# Designing a minibinder against a bdelloid FkbM domain protein

The target is a methyltransferase FkbM domain-containing protein from Bdelloidea.

Target sequence: MVEYGAGSSTFFFSSYVDHYISIEHSPDYCRELERMAASQPHRSIKIYYMERNSSGFSIKHCFEQDSSLKSNVTSHIDIYCIPRNAYSFQAYRLWATGKRSTYTMYRDYVDFLSIYFREKKFDFIFLDGRARPQVAYAVLKQLNGLNAKVFIHDWNQRKEYHIIVKEFYNIIDQQMESNQVGGGGLVVLEKKSEDIGKDNINDIQWKYEKEPNWWI

Starting binder sequence: MSEDRIMWAIIQILTVLYDKGYMSEEKINELLRENPLTEKFLLQVLGMAKDNASKEDFKEAWKYVEQ

Predicted structure:
Amino acid sequence: MVEYGAGSSTFFFSSYVDHYISIEHSPDYCRELERMAASQPHRSIKIYYMERNSSGFSIKHCFEQDSSLKSNVTSHIDIYCIPRNAYSFQAYRLWATGKRSTYTMYRDYVDFLSIYFREKKFDFIFLDGRARPQVAYAVLKQLNGLNAKVFIHDWNQRKEYHIIVKEFYNIIDQQMESNQVGGGGLVVLEKKSEDIGKDNINDIQWKYEKEPNWWI
Amino acid sequence: MSEDRIMWAIIQILTVLYDKGYMSEEKINELLRENPLTEKFLLQVLGMAKDNASKEDFKEAWKYVEQ
Repeated sequence: MVEYGAGSSTFFFSSYVDHYISIEHSPDYCRELERMAASQPHRSIKIYYMERNSSGFSIKHCFEQDSSLKSNVTSHIDIYCIPRNAYSFQAYRLWATGKRSTYTMYRDYVDFLSIYFREKKFDFIFLDGRARPQVAYAVLKQLNGLNAKVFIHDWNQRKEYHIIVKEFYNIIDQQMESNQVGGGGLVVLEKKSEDIGKDNINDIQWKYEKEPNWWI
Repeated sequence: MSEDRIMWAIIQILTVLYDKGYMSEEKINELLRENPLTEKFLLQVLGMAKDNASKEDFKEAWKYVEQ
């Protein structure tokens, strides 16, 4: 089970599985998660600060709690901290004016699962972080068959997400809850066919052209 | 203010300073290499605008925080 975007969901959903993977872009929030881990005696929590290199990704630093503070461990959480890419001022200006997608800012974050875990398949992937349309595209190869589920939070008011769905996914279920800031809602997706994600057709086009709103 | 909103505001304020001639592209790139795009950096950029820009240009920069 994998999530993009750590938060309260990390500690809630991880209680239902033996091994939970969380991918988080904010170094400051990853350090907050280190502090929160002290209050989780029944969970083994590791936080990996990753860096991109020519061979893929490597671990720059690993946080692990003192095992003496743990009791009756029932689940394992691996948190991967991948900061946004550093760019020039002109690249940031193109992003800020909507001429470059959020993928440009979060390239390593978006591509992390498909690079670092490329031989692994997942039944459930939750998207509640940055560049959700591009992550949904990037993880197509990581889905364990046609019954694997992708969940996208804050779906209802974010129409640019809907373009990705029409190309690659079927909507299986949708919750229309609207009492949350940000539009709320949750969509459940399955990929349209086994062949989707096997070739890298339009990979650059999807990552750069299909997210017109830089802050979603 | 969301994280992406903070990032956007920083870049827009730096754009005002660049376009109006208060800050060179080279200096801006140096600042971006040294500083994460956080609320702390936003306040630093606003301070630079307040200290170095005209009253009118500072008001222009400030509007990106109020949105």

All structures and binding effects described here are computed, and none is measured.

## The first helix and its surroundings

Step 1 makes the substitution S2R in the starting binder, our initial baseline, and predicted binding is essentially unchanged. Binder S2 lies just ahead of helix 1 and has no steady contact with the target. The arginine comes near target R158, a like charge, and finds no favorable partner. The substitution is not kept.

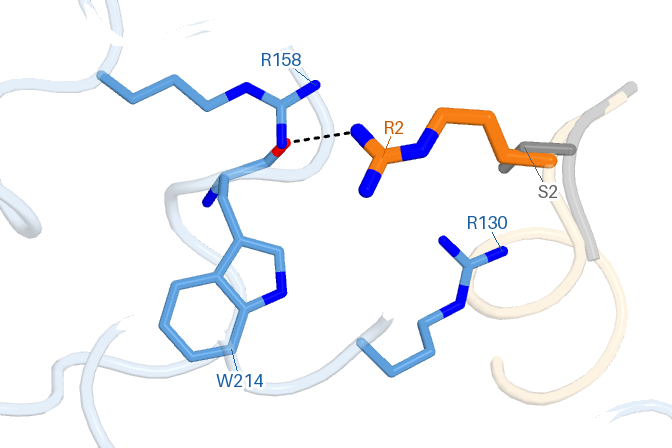
S2R near target R130, R158 and W214, with the old side chain in gray, the new one in orange and target residues in blue. Only one of the repeated predictions is pictured each time, with dashes for its possible hydrogen bonds; the text counts only contacts that most of the models share.

Step 2, L14F+W62E, also leaves predicted binding about the same. In helix 1, binder L14 rests against target F89, and phenylalanine offers another nonpolar surface to the same ring. Position 62, in helix 4, makes no lasting contact as either tryptophan or glutamate. The baseline stays.

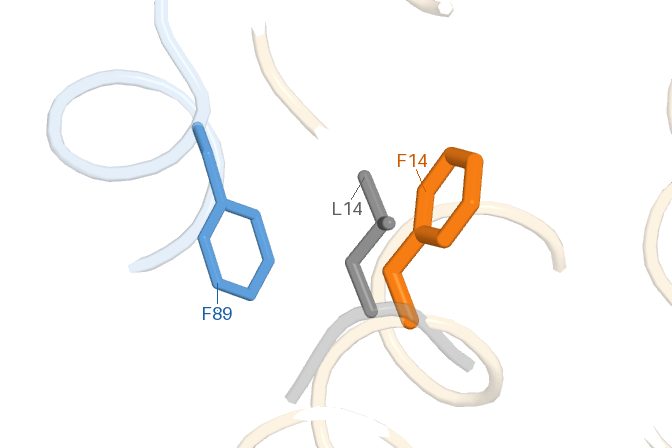
L14F beside target F89.

Step 3, W8R+L37I, underperforms in silico. Binder W8 in helix 1 lies against target W95 and A96 and hydrogen-bonds to the A96 backbone, while binder L37, in a loop, meets target R84 and Y92. The variant cannot be placed reliably on the target, so its contacts are unknown. A charged arginine may be a poor replacement for a broad ring on this nonpolar patch, but L37I could also contribute. Neither is kept.

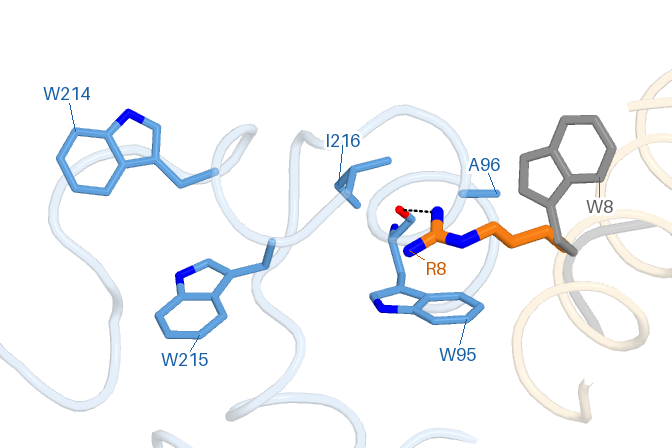
W8R with target W95, A96, W214, W215 and I216.

Step 4, W8R+E25G, is predicted to bind far worse. Along with the tryptophan, it removes the helix 2 glutamate that touches and hydrogen-bonds to target Q90. Glycine has no side chain to do that job and tends to destabilize helices. Again no trustworthy pose emerges. Suspicion falls on W8R, which this step shares with the previous one, although neither isolates it. The baseline is retained.

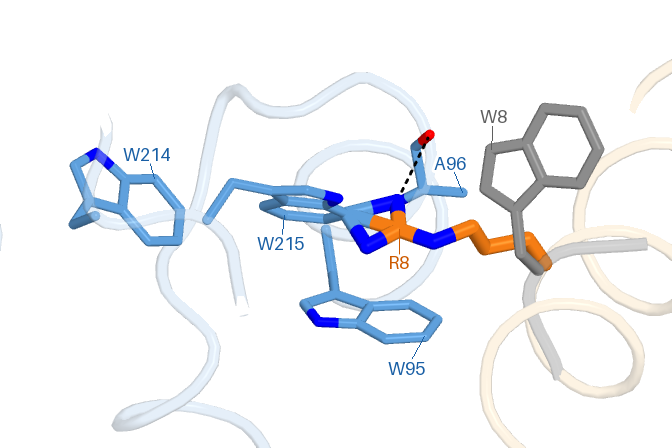
W8R with target W95, A96, W214 and W215.

## The loop after helix 2 and the patch around target F89

Step 5 introduces P36D, and predicted binding is greatly improved. The loop proline only grazes target R84. Aspartate forms a salt bridge with that arginine, and also sits against target S26 and hydrogen-bonds to it. The backbone of binder N35 gains a hydrogen bond to target R84 as well.

There are apparent costs: the new carboxylate is near the negative target D28, binder D4 loses its salt bridge to target R130, and binder I11 leaves target R93. The likely reading is that a short acid, able to reach both a positive charge and a hydroxyl, more than pays for these. The P36D design becomes the baseline.

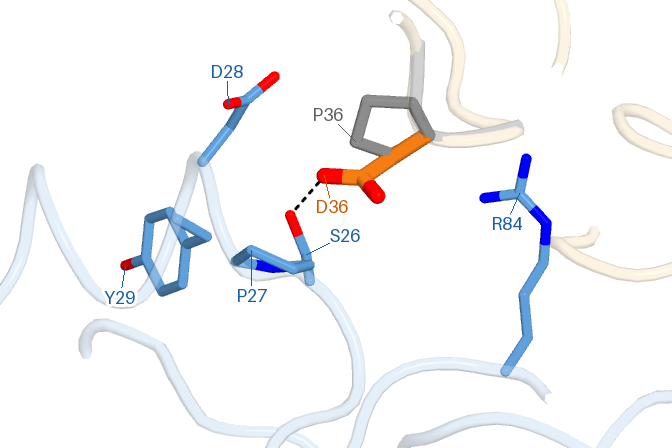
P36D among target S26, P27, D28, Y29 and R84, with the old binder overlaid on the new pose.

Step 6 tries L14F alone, and predicted binding is reduced. In this baseline binder L14 only brushes target F89. Phenylalanine makes fuller contact, but binder E25 loses its hydrogen bond to target Q90. The larger ring may shift the neighboring fit, a cost that would depend on context, since L14F+W62E is neutral in the starting design. L14 stays.

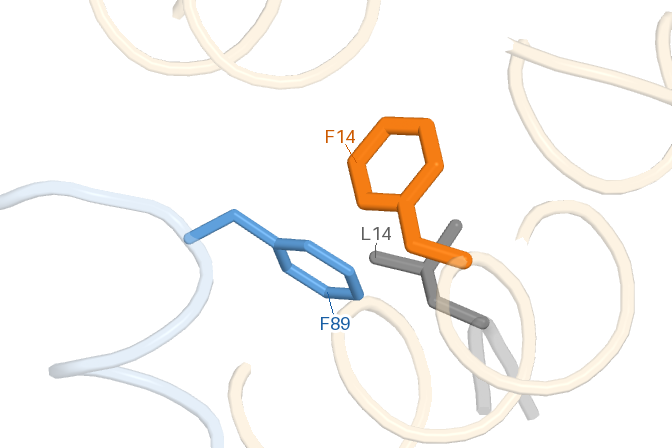
L14F next to target F89.

Step 7, L14F+L37F, is predicted to bind worse. Binder F14 again settles against target F89. Binder F37 keeps the leucine's contacts with target R84 and Y92 but lacks its backbone hydrogen bond to target R130. Binder D36 also stops resting against target S26, although binder I11 regains target R93. The loss cannot be divided between the substitutions, and both are dropped.

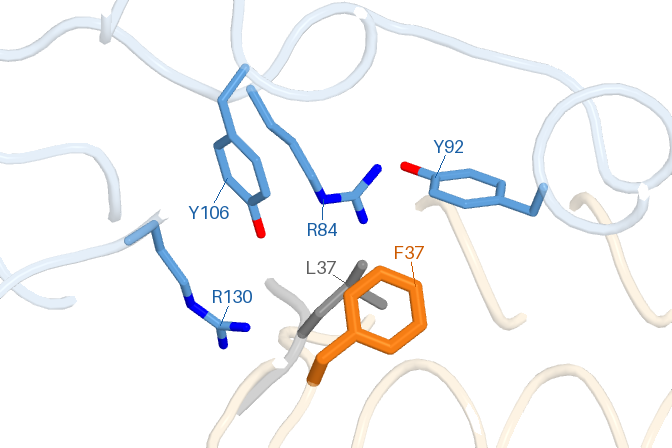
L37F with target R84, Y92, Y106 and R130.

In step 8, L32F sharply reduces predicted binding. Binder L32, in helix 2, nestles against target Y87 and F89. Phenylalanine keeps F89 and the backbone hydrogen bond to target R84, but trades Y87 for target Y92. Binder E25 lets go of target Q90 and meets F89 instead. This suggests that the ring seats helix 2 differently, and added contacts from binder D4 to target W215 and binder I11 to target R93 do not compensate. The baseline keeps its leucine.

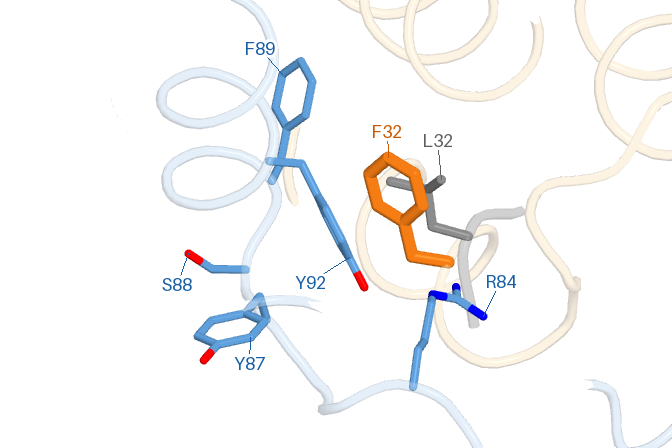
L32F among target R84, Y87, S88, F89 and Y92.

Step 9, L37F+Y64F, underperforms by a wide margin in silico. Binder F37 still touches target R84 and Y92, again without the backbone hydrogen bond to target R130. Position 64 in helix 4 has no stable target contact before or after losing its hydroxyl. Binder D4 even recovers its salt bridge to target R130, so the contacts do not explain the size of the drop. Neither substitution is carried forward.

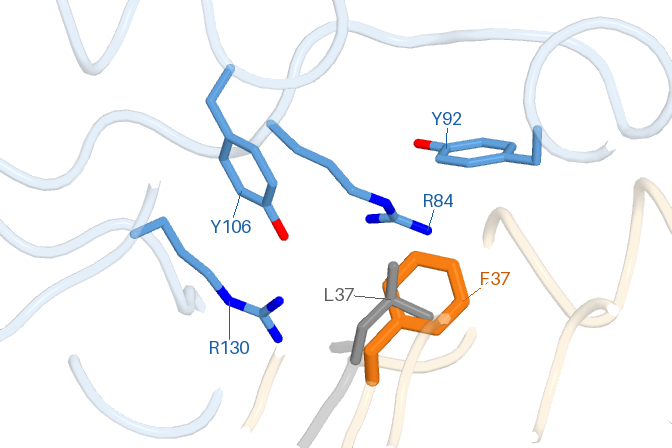
L37F and the nearby target residues R84, Y92, Y106 and R130.

With D36P+L37F in step 10, predicted binding is greatly reduced. The restored proline merely skims target D28, giving up the salt bridge to target R84 and the hydrogen bond to target S26. Binder F37 once more lacks the backbone bond to target R130. The result agrees with step 5 on the value of the aspartate, though L37F may share the blame. The baseline remains the P36D design.

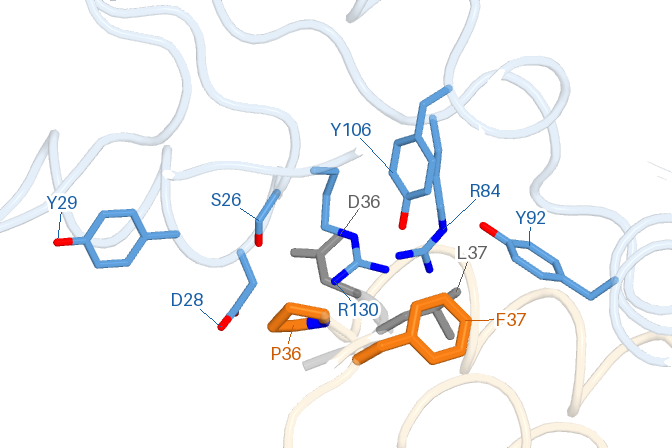
D36P and L37F with target S26, D28, Y29, R84, Y92, Y106 and R130.

## The amino terminus and helix 3

Step 11, S2R+M48I, outperforms the baseline in silico. Binder S2 has only a glancing contact with target R158. Arginine lies along R158, despite their like charges, and forms a salt bridge with target E160. Binder E3 switches its salt bridge from target R130 to R158, while binder D4 gains contact with target W215 and binder E25 with target F89. Position 48, in helix 3, has no steady contact in either form.

The rearranged charge pairs are a plausible source of the gain. However, S2R alone is neutral in step 1, where it has no bridge to target E160, so its benefit may depend on P36D or M48I, or M48I may help indirectly. Both substitutions join P36D in the baseline.

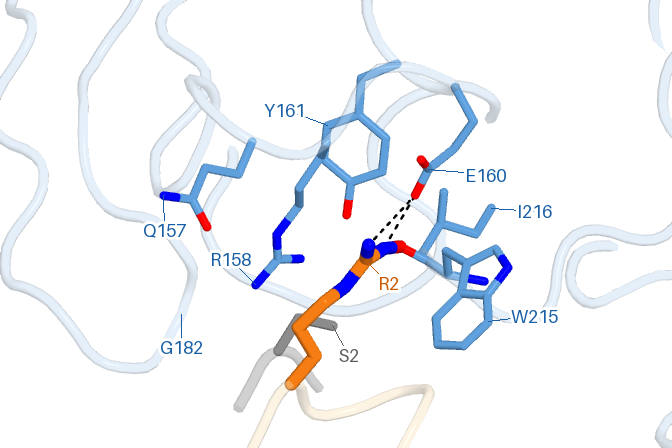
S2R with target residues including R158, E160, Y161, W215 and I216.

Step 12 is N52L, which leaves predicted binding effectively unchanged. Neither the polar asparagine nor the nonpolar leucine engages the target from this helix 3 position, so the added hydrophobic surface presumably has nothing there to act on. It is not adopted.

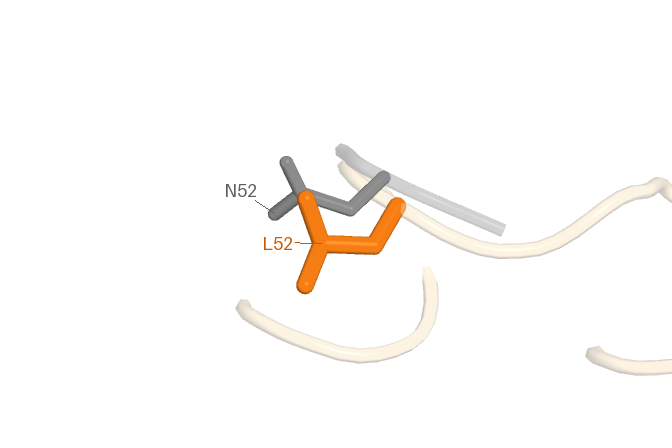
N52L, with no target residue near enough to be drawn.

## The leucines facing target R84 and Y92

Step 13, L32I, is predicted to bind worse. Binder L32 now touches target Y87, F89 and Y92. Isoleucine keeps the latter two and the backbone hydrogen bond to target R84, but loses Y87. Binder D36 also loses its salt bridge to target R84, and binder E25 leaves target F89. Isoleucine matches leucine in size but branches closer to the backbone. Since it and phenylalanine both give up target Y87, shape appears to matter here beyond hydrophobicity. L32 is retained.

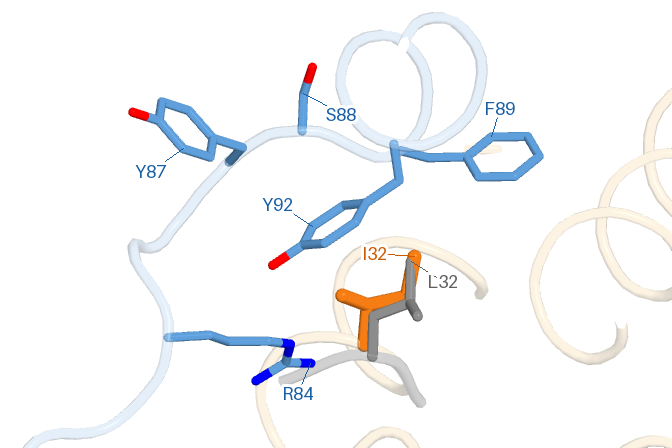
L32I among target R84, Y87, S88, F89 and Y92.

Step 14 combines A9V+L37F, and predicted binding is reduced. Position 9 in helix 1 has no steady target contact as alanine or valine. Binder F37 keeps target R84 and Y92, and this time also the backbone hydrogen bond to target R130. Binder M7 shifts from target R130 to Y92. These modest changes give no clear explanation, and the baseline stands.

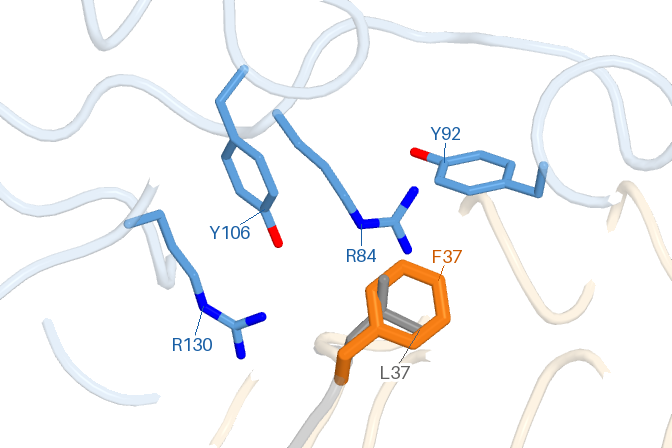
L37F shown with target R84, Y92, Y106 and R130.

Step 15 makes L37F alone, and the variant underperforms in silico. The ring preserves the leucine's contacts, including the backbone bond to target R130, so losing that bond cannot be the general reason that F37 designs fare poorly. Here its neighbors change: binder L32 loses target Y87, and binder D36 no longer rests against target D28. Every design with F37 falls short of its baseline, suggesting that the bulkier ring disturbs the fit around the loop. The leucine stays.

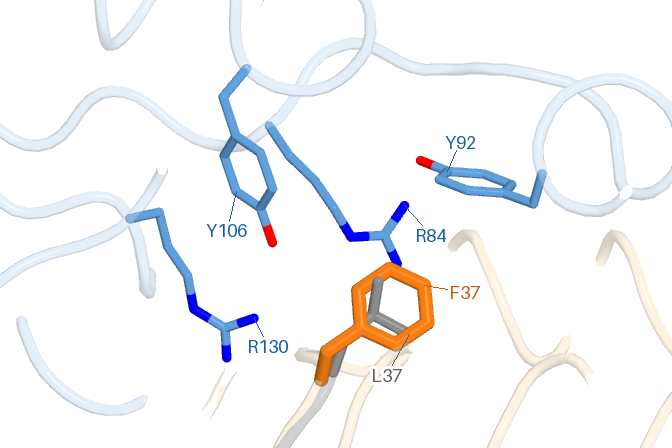
L37F beside target R84, Y92, Y106 and R130.

## The interface as a whole

The best design overall comes from step 11. It carries S2R+P36D+M48I and is predicted to bind far better than the starting binder, with a confidently modelled interface.

Final binder sequence: MREDRIMWAIIQILTVLYDKGYMSEEKINELLRENDLTEKFLLQVLGIAKDNASKEDFKEAWKYVEQ

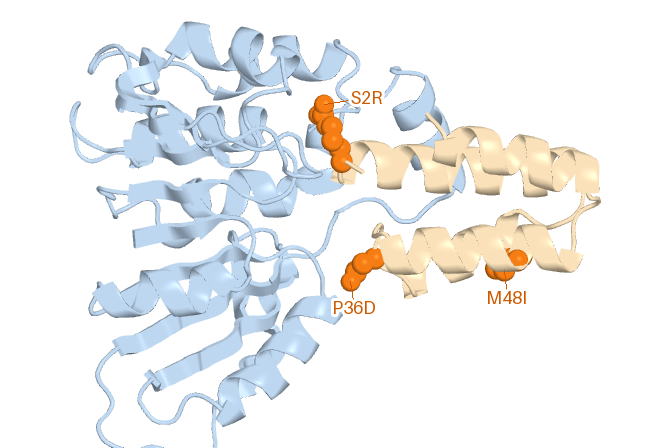
The final complex, with the target in pale blue, the binder in pale orange and the side chains that differ from the start as orange spheres.

The predictions most clearly favor aspartate at binder position 36, where it pairs with target R84 and hydrogen-bonds to target S26. Backbone hydrogen bonds from binder L32 and N35 hold the same arginine. On either side, the predictions favor leucine: at position 32 against target Y87, F89 and Y92, and at position 37 against target R84 and Y92.

In helix 1, the favored design presents nonpolar M7, W8 and I11 to the surface around target Y92, W95 and A96. Binder Y18, E25, I28 and N29 gather around target F89. Of these positions, only 8 and 25 are varied, and never alone. At the amino terminus, the favored arrangement is complementary charge, with binder R2 meeting target E160 and binder E3 meeting target R132 and R158, although the gain appears only alongside D36 and I48.

The predictions argue against proline at binder position 36, phenylalanine or isoleucine at 32, phenylalanine at 37 and probably arginine at 8. Phenylalanine at 14 is neutral at best. Around this target's aromatic patch, they favor keeping the leucines over swapping in larger rings.